The binder covers a patch of an ester cyclase from an unclassified Paenibacillus where helices, a strand and several loops come together. The helices present methionine, leucine and isoleucine side chains, the loops add more hydrophobic surface, and the strand offers polar groups.

The target sequence is: MQKEPMIGPSGYLSIIHMMRSGFSDIQWTVKELVAEGDLIAAHFVMKGTQDGEFLGFPPTSKKIEVKAMNFYRISNGQIIEEYGQPDMLGLLQQIGAIPKA

The binder is a nanobody (VHH), which starts as: QVQLVESGGGLVQAGGSLTLSCVASGRTDSIILVGWFRQAPGKEREFVAAIIWSAGSTNYADSVKGRFTISRDDAKNTVYLQMNSLKPEETAVYYCAAVPDGYRGGSGSFWAYWGQGTQVTVSS

Folding the sequences together gives this model.
Amino acid sequence: MQKEPMIGPSGYLSIIHMMRSGFSDIQWTVKELVAEGDLIAAHFVMKGTQDGEFLGFPPTSKKIEVKAMNFYRISNGQIIEEYGQPDMLGLLQQIGAIPKA
Amino acid sequence: QVQLVESGGGLVQAGGSLTLSCVASGRTDSIILVGWFRQAPGKEREFVAAIIWSAGSTNYADSVKGRFTISRDDAKNTVYLQMNSLKPEETAVYYCAAVPDGYRGGSGSFWAYWGQGTQVTVSS
Repeated sequence: MQKEPMIGPSGYLSIIHMMRSGFSDIQWTVKELVAEGDLIAAHFVMKGTQDGEFLGFPPTSKKIEVKAMNFYRISNGQIIEEYGQPDMLGLLQQIGAIPKA
Repeated sequence: QVQLVESGGGLVQAGGSLTLSCVASGRTDSIILVGWFRQAPGKEREFVAAIIWSAGSTNYADSVKGRFTISRDDAKNTVYLQMNSLKPEETAVYYCAAVPDGYRGGSGSFWAYWGQGTQVTVSS
């Protein structure tokens, strides 16, 4: 147990695994990061190509560029709270699952 | 939070029809997408159909296209799966699931809410 890295809230990484299952080349780019006390707010962009099934939609080979806003609370050097707001409707439009307006 | 309850499963002859219902309760105003999945014994859970809440757009697995229809009655917070021309290989537990707007850490999936499942058995 001593050899294990200090594992924080590892459950927060499972959304990343889901994104990679649909977009194996996905990249996250932080655009803005603001910290105040124990809070972190992050604006980032996710880019990738849909080479796998995502949310039940078959691979389309279409590229996405999707914004997200995440809020994190830190305690004792660990993330204890995460709330994410990805532009899911924009993603669905970019892969062709819904018509653009 | 959101709770999902499926109903309408049962025994049906090959070539027959069933309608499954998924009633959503709780904070249903934030649902983006509702889908149906199925899991046959010894097999992985597989996608069947989905409906996008705000747009009404639908998507289907290739194996059910033309035979299954997903629809929604937003006044009742209910999603339906009409299954026609059923085949014995479609015997499975059927689950409804929902993708909410946003997520909290620890959920593990955008499909954050799942029903208990309803058994569909198609006999030859």

Residues are numbered sequentially along each chain, without an antibody numbering scheme, and every mutation is in the binder. All structures and changes in binding described here are computed, with nothing measured at the bench. Each mutant is made from and compared with the current lead, initially the starting sequence.

D101W replaces a CDR3 aspartate that hydrogen-bonds to target Gln85. Predicted affinity decreases sharply. The calculation cannot place this mutant on the target with confidence, so there are no new contacts to interpret. Either the missing hydrogen bond or the bulk of the indole could be responsible.

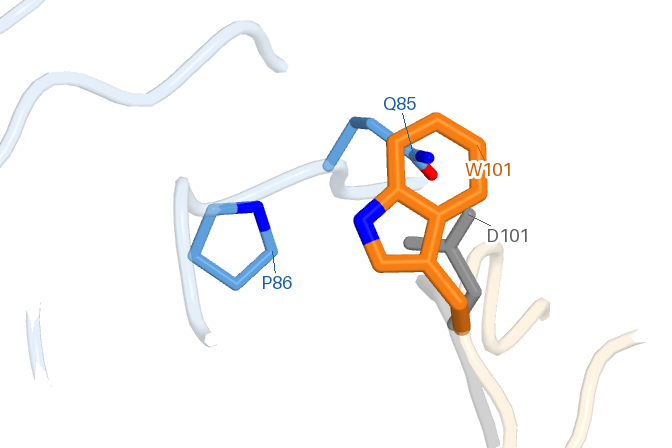
D101W is overlaid on the lead's pose near target Gln85 and Pro86, with the old side chain gray, the new one orange and target residues blue. Each close-up shows one of several predicted models, with close polar atoms joined by dashes; some don't hold up in repeat predictions, and the text doesn't count them.

S57T adds a methyl group to a CDR2 serine that only grazes target Ala97, Ile98 and Pro99. The predicted effect is neutral, and the lead keeps serine. Thr57 rests against target Ala97 and hydrogen-bonds to its backbone, while binder Ile52 loses contact with target Leu92. These changes may cancel out.

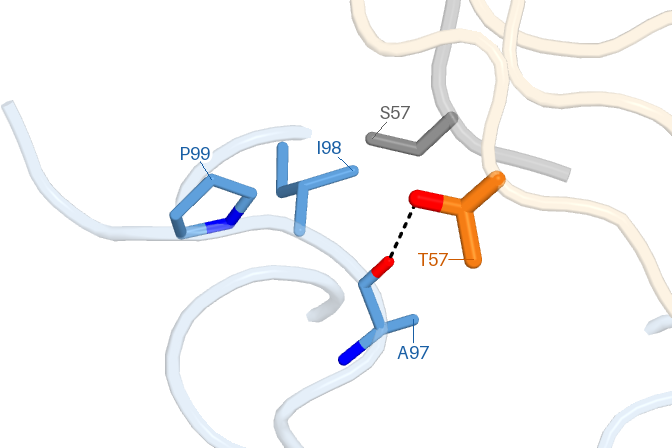
S57T is shown beside target Ala97, Ile98 and Pro99.

D101G removes the side chain that bonds to target Gln85. It is predicted to be tolerated, with no real gain, so Asp101 stays. Glycine makes only marginal contact with target Gln85 and its neighbors. The hydrogen bond therefore seems dispensable, which points to size as the trouble with tryptophan.

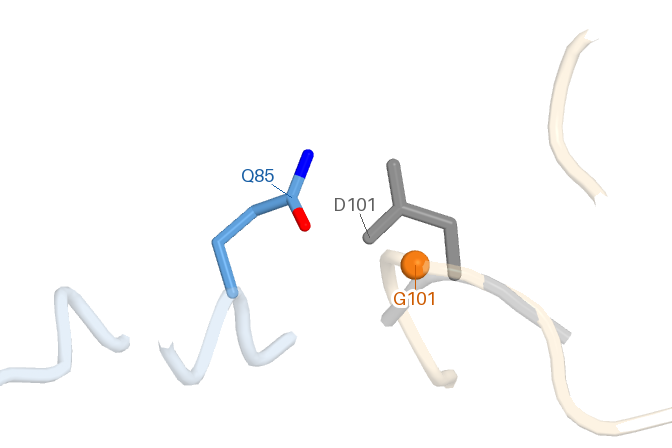
D101G is shown with target Gln85.

I32D puts a carboxylate in CDR1, where isoleucine lies against Leu89 of a target helix. The result is a large predicted loss, and no reliable binding geometry emerges. A charged group next to leucine probably gives up water without finding a polar partner in return.

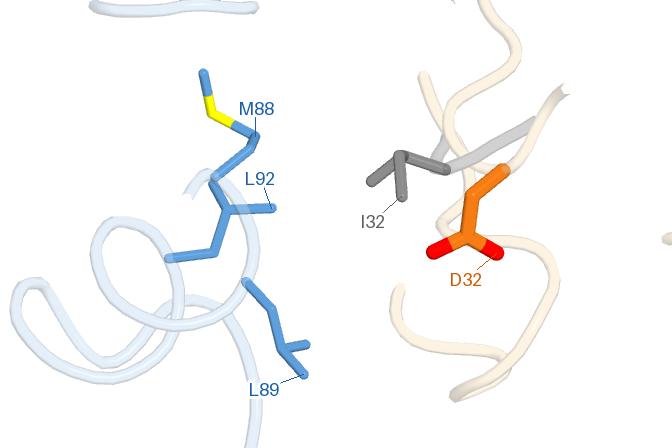
I32D appears next to target Met88, Leu89 and Leu92.

I52D makes the same substitution in CDR2, where isoleucine nestles among target Phe57, Leu92, Ala97 and Ile98. It is strongly disfavored by the calculation. The complex is too uncertain to inspect, but burying a charge among these nonpolar residues would be expected to cost a great deal.

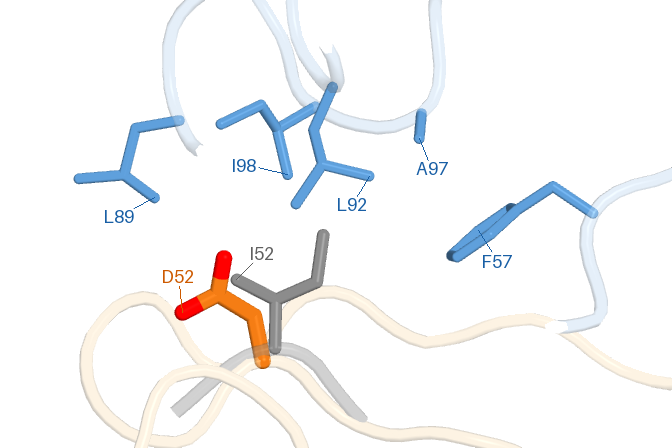
I52D is overlaid on the lead's pose among target Phe57, Leu92, Ala97 and Ile98.

S109F introduces an aromatic ring at a CDR3 serine that lightly brushes target Ile15 and Met18. The predicted effect is strongly negative, with no trustworthy placement of the binder. Hydrophobic neighbors do not guarantee free space, and the ring may crowd either the target or its own loop.

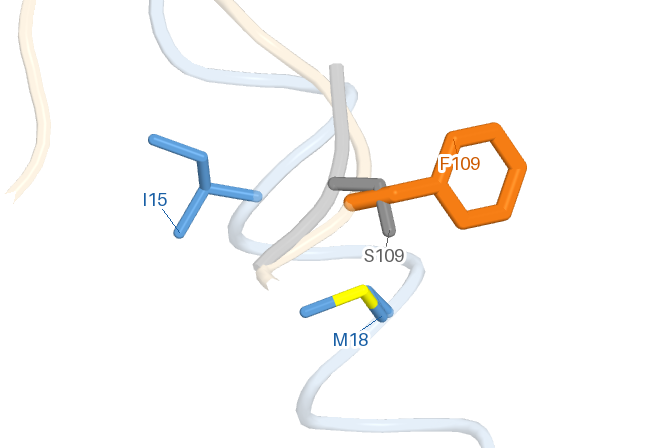
S109F is shown near target Ile15 and Met18.

G102Y replaces a CDR3 glycine that skims Gly84, Gln85 and Pro86 on the target strand. Predicted affinity increases greatly, and this mutant becomes the current lead. Tyr102 packs against target Tyr83. Its binder neighbor Tyr103 also changes partners, giving up hydrogen bonds to target Asn70 and Glu82 and packing against target Gly84, while gaining a bond to the backbone of target Leu13 and contact with target Ser14 and Met18. The new aromatic pairing is the simplest explanation, although replacing glycine may also stiffen the loop.

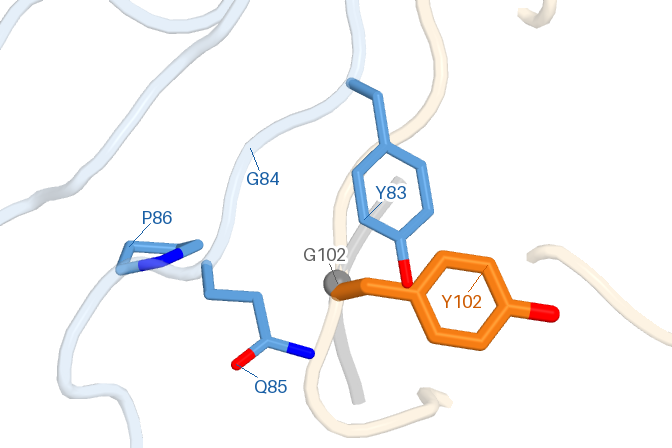
G102Y is shown along target Tyr83, Gly84, Gln85 and Pro86.

Y103W, made with Tyr102 in place, enlarges the adjacent ring. Binder Tyr103 touches target Ser14, Ile15, Met18 and Glu82, bonds to the backbone of target Leu13, and pairs its own backbone with target Gly84. The mutation is predicted to be very damaging. Tryptophan keeps that backbone pairing, hydrogen-bonds to target Glu82 and lies against target Gly84 and Pro86, but abandons the target contacts from Leu13 to Met18. Binder Ile52 also loses target Leu92. The indole apparently cannot fit where tyrosine sits beside target Ile15.

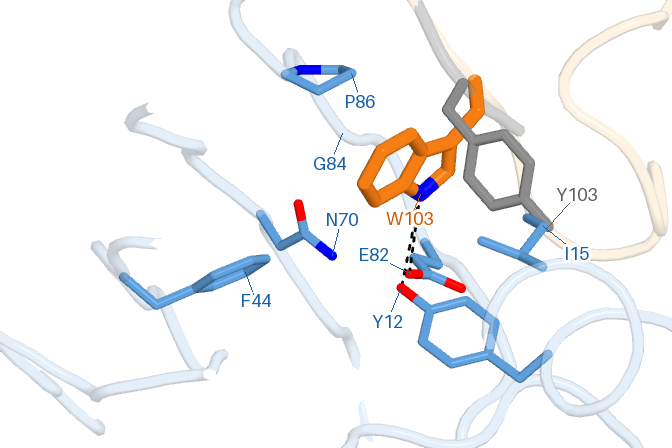
Y103W is shown with target residues including Ile15, Glu82, Gly84 and Pro86.

F110N swaps a CDR3 phenylalanine for a small amide. In the current lead, the ring is surrounded by target Ile15, Met18, Met19, Phe54 and Leu55. Predicted affinity decreases steeply, and the model finds no convincing complex. Asparagine is probably too short and too polar to fill this greasy site between helix and loop.

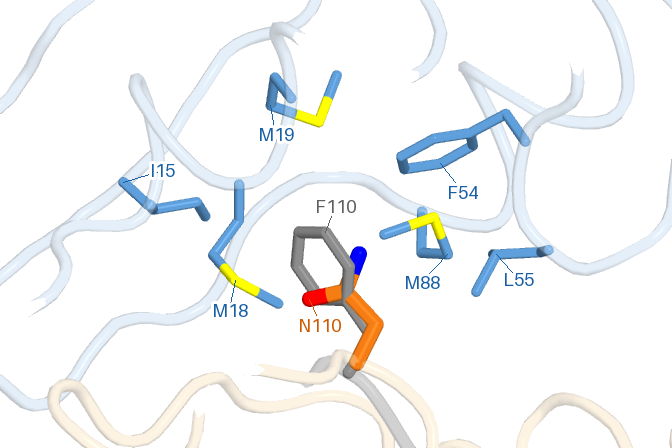
F110N appears among target Ile15, Met18, Met19, Phe54, Leu55 and Met88.

S54D adds a negative charge at a CDR2 serine in glancing contact with target Leu89. The calculation disfavors it. Asp54 makes no persistent contact with the target, so the contacts explain little, though a charge near a hydrophobic helix may be unwelcome.

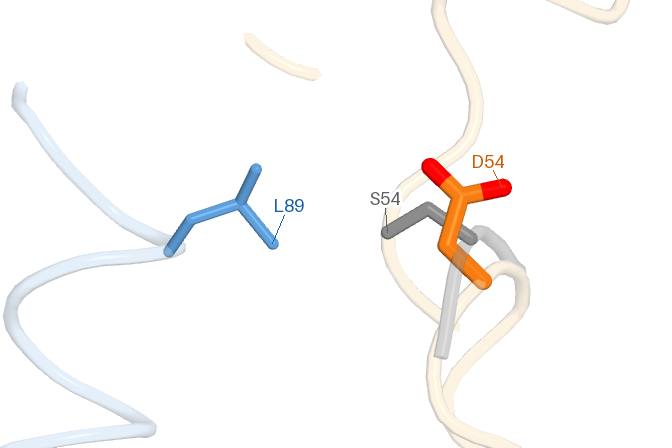
S54D is shown with target Leu89.

I52L moves the branch point of the side chain that touches target Phe57, Leu92, Ala97 and Ile98. This brings a predicted loss. Of those partners leucine retains only Ile98, and binder Ser57 loses the hydrogen bond it makes in the current lead to the backbone of target Ala97. Since the isomers are similarly hydrophobic, shape seems to matter here as well as polarity.

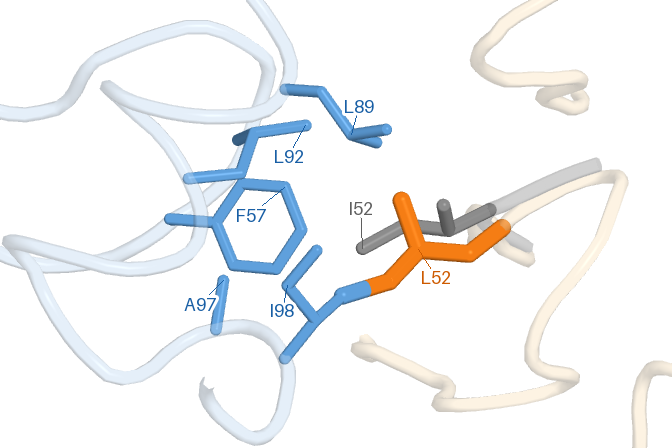
I52L appears among target Phe57, Leu89, Leu92, Ala97 and Ile98.

N59S shortens a CDR2 residue that hydrogen-bonds to the backbone of target Gly56 and leans on target Phe57. The mutation is predicted to be advantageous, and the current lead now carries both G102Y and N59S. Serine preserves both interactions, while binder Tyr103 loses its contacts with target Leu13, Ser14 and Met18. The contacts do not account for the gain, but a shorter side chain might make the same bond with less strain.

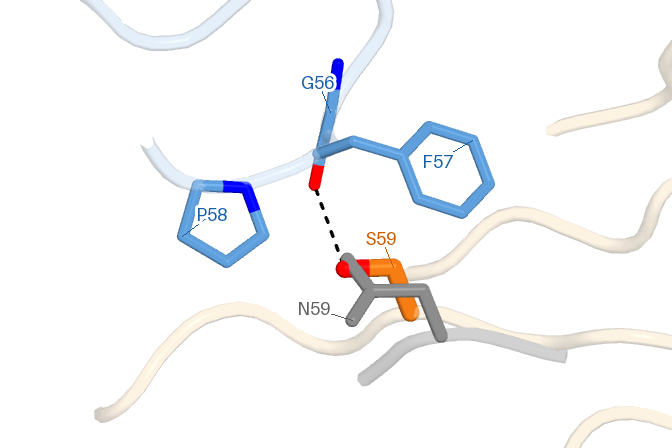
N59S is shown beside target Gly56, Phe57 and Pro58.

F110W enlarges the ring that, in this lead, contacts target Ile15, Met18, Met19, Phe54, Leu55 and Met88. Predicted affinity is essentially unchanged, so phenylalanine stays. Tryptophan reaches the same residues, and binder Tyr103 regains target Leu13, Ser14 and Met18. The site appears to accept either large aromatic. Those Tyr103 contacts come and go without tracking the outcome, suggesting that they contribute little.

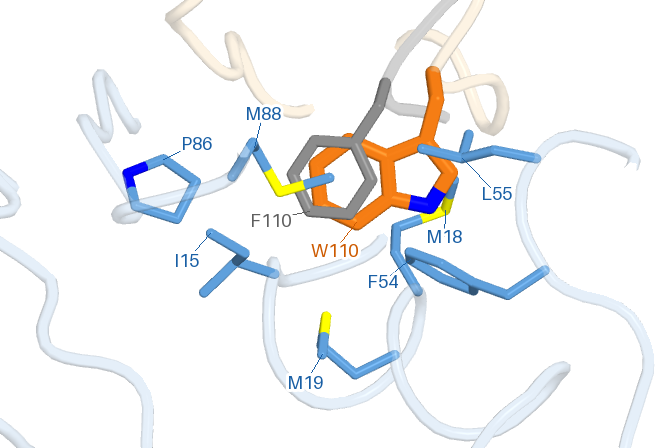
F110W is shown with target residues including Ile15, Met18, Met19, Phe54, Leu55 and Met88.

I52W places an indole where isoleucine meets target Phe57, Leu92, Ala97 and Ile98. The predicted loss is large, and the binder no longer has a well-defined position. Together with the aspartate and leucine results, this suggests a snug hydrophobic site that matches isoleucine and has little room to spare.

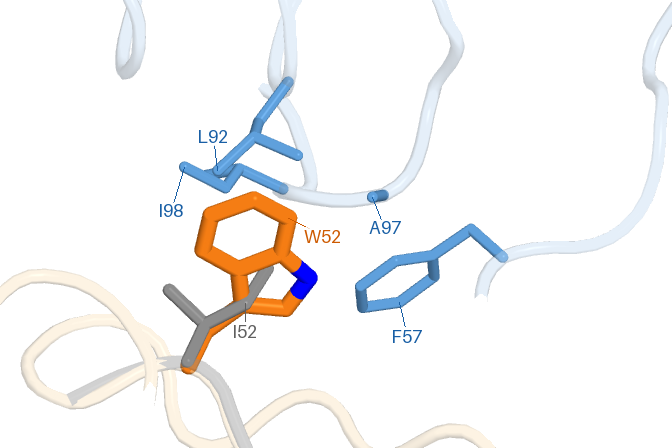
I52W is overlaid on the lead's pose near target Phe57, Leu92, Ala97 and Ile98.

S59F replaces the serine that bonds to the backbone of target Gly56 and touches target Phe57. The calculation strongly disfavors it and yields no dependable structure of the complex. Phenylalanine cannot offer the side-chain hydrogen bond available to serine or asparagine, and it may also collide with the target loop.

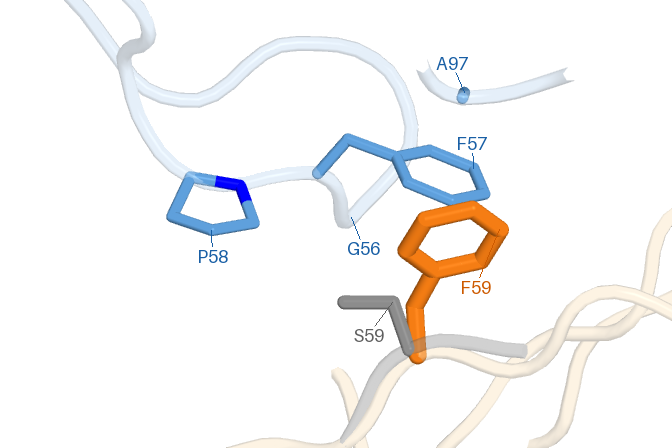
S59F is overlaid on the lead's pose beside target Gly56, Phe57, Pro58 and Ala97.

D101Y changes an aspartate that now makes only faint contact with target Gln85 and Pro86. The predicted effect is strongly negative. Tyr101 does pack against target Gln85, so its contacts give no clear reason for the drop. With glycine tolerated and tryptophan damaging in the starting background, a plausible reading is that bulk here disturbs how CDR3 sits.

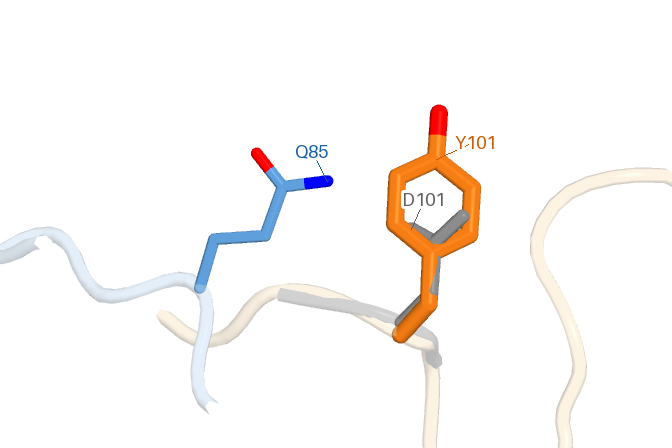
D101Y is shown next to target Gln85.

I32V trims a carbon from the CDR1 side chain resting on target Leu89. It is predicted to be tolerated, without an advantage, and the lead keeps isoleucine. Valine still reaches the same leucine. Set against the aspartate result, this suggests that nonpolar character matters more here than exact length.

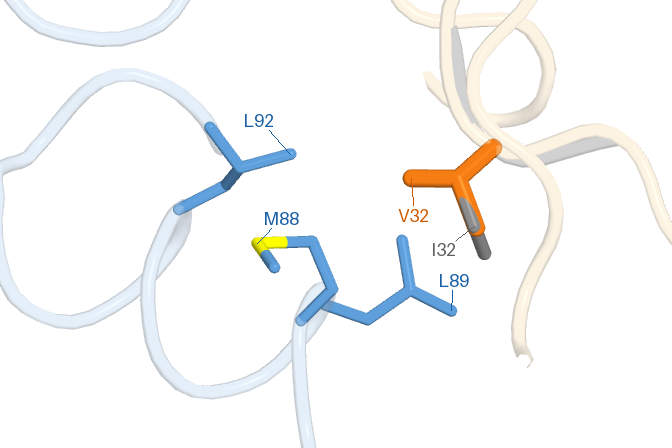
I32V appears beside target Met88, Leu89 and Leu92.

R104L removes the positive charge of a CDR3 arginine that has little contact with nearby target Glu82 and Tyr83. Predicted affinity decreases sharply, and the mutant's placement is uncertain. Such sparse contacts do not explain the loss. Arginine might support the loop's conformation or attract the target glutamate at a distance.

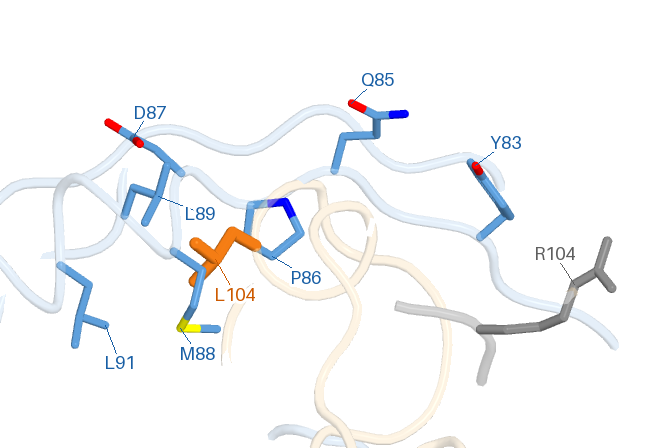
R104L is overlaid on the lead's pose, with target residues including Tyr83, Gln85, Pro86 and Asp87.

Y103N substitutes an amide for the tyrosine that packs against target Ile15 and Glu82 and shares a backbone hydrogen bond with target Gly84. It is predicted to be highly damaging, with no credible bound arrangement. Asparagine could in principle make the same backbone bond, so the missing ring is the likely cause. Tryptophan's result suggests that the ring's dimensions matter too.

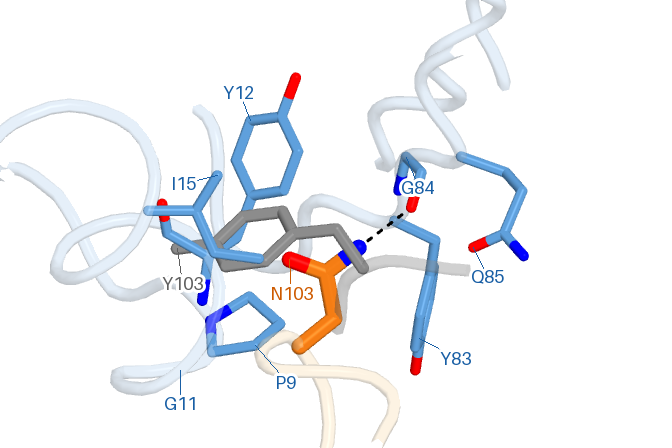
Y103N is shown with target residues including Tyr12, Ile15, Tyr83 and Gly84.

The best design overall carries G102Y and N59S, with a large predicted gain over the start and a confidently modelled interface.

Its sequence is: QVQLVESGGGLVQAGGSLTLSCVASGRTDSIILVGWFRQAPGKEREFVAAIIWSAGSTSYADSVKGRFTISRDDAKNTVYLQMNSLKPEETAVYYCAAVPDYYRGGSGSFWAYWGQGTQVTVSS

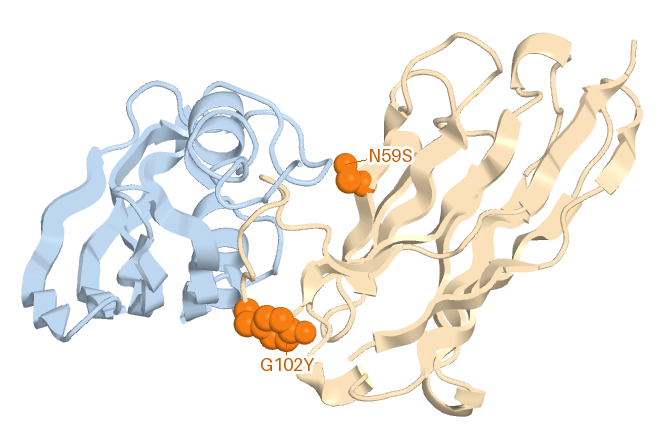
The whole final complex shows the target in pale blue and the binder in pale orange, with the side chains from G102Y and N59S as orange spheres.

For this target, the predictions favor an aromatic CDR3. That means tyrosine at binder position 102 against target Tyr83, tyrosine at 103 against target Ile15 and Glu82, and phenylalanine or tryptophan at 110 in the hydrophobic site around target Met18, Met19 and Phe54. The modelled loop is also held by backbone hydrogen bonds, from binder Tyr103 and Gly105 to target Gly84 and Glu82 respectively, and from binder Gly106 and Gly108 to target Leu13.

Outside CDR3, the calculation favors isoleucine at binder position 52, isoleucine or valine at 32, and a small hydrogen-bonding residue at 59, with serine ahead of asparagine. Serine and threonine do about equally well at 57. Binder Leu33, Phe47 and Trp111 cover the target loop from Leu55 to Phe57, although no mutant tests their importance.

The predictions argue against aspartate at binder positions 32, 52 and 54, against large rings at 52, 59, 101 and 109, and against shrinking Tyr103 or Phe110 to a small polar residue. They also favor keeping Arg104 over leucine, despite how little it touches, and they disfavor even the conservative-looking I52L and Y103W, where the fit seems to depend on side-chain shape.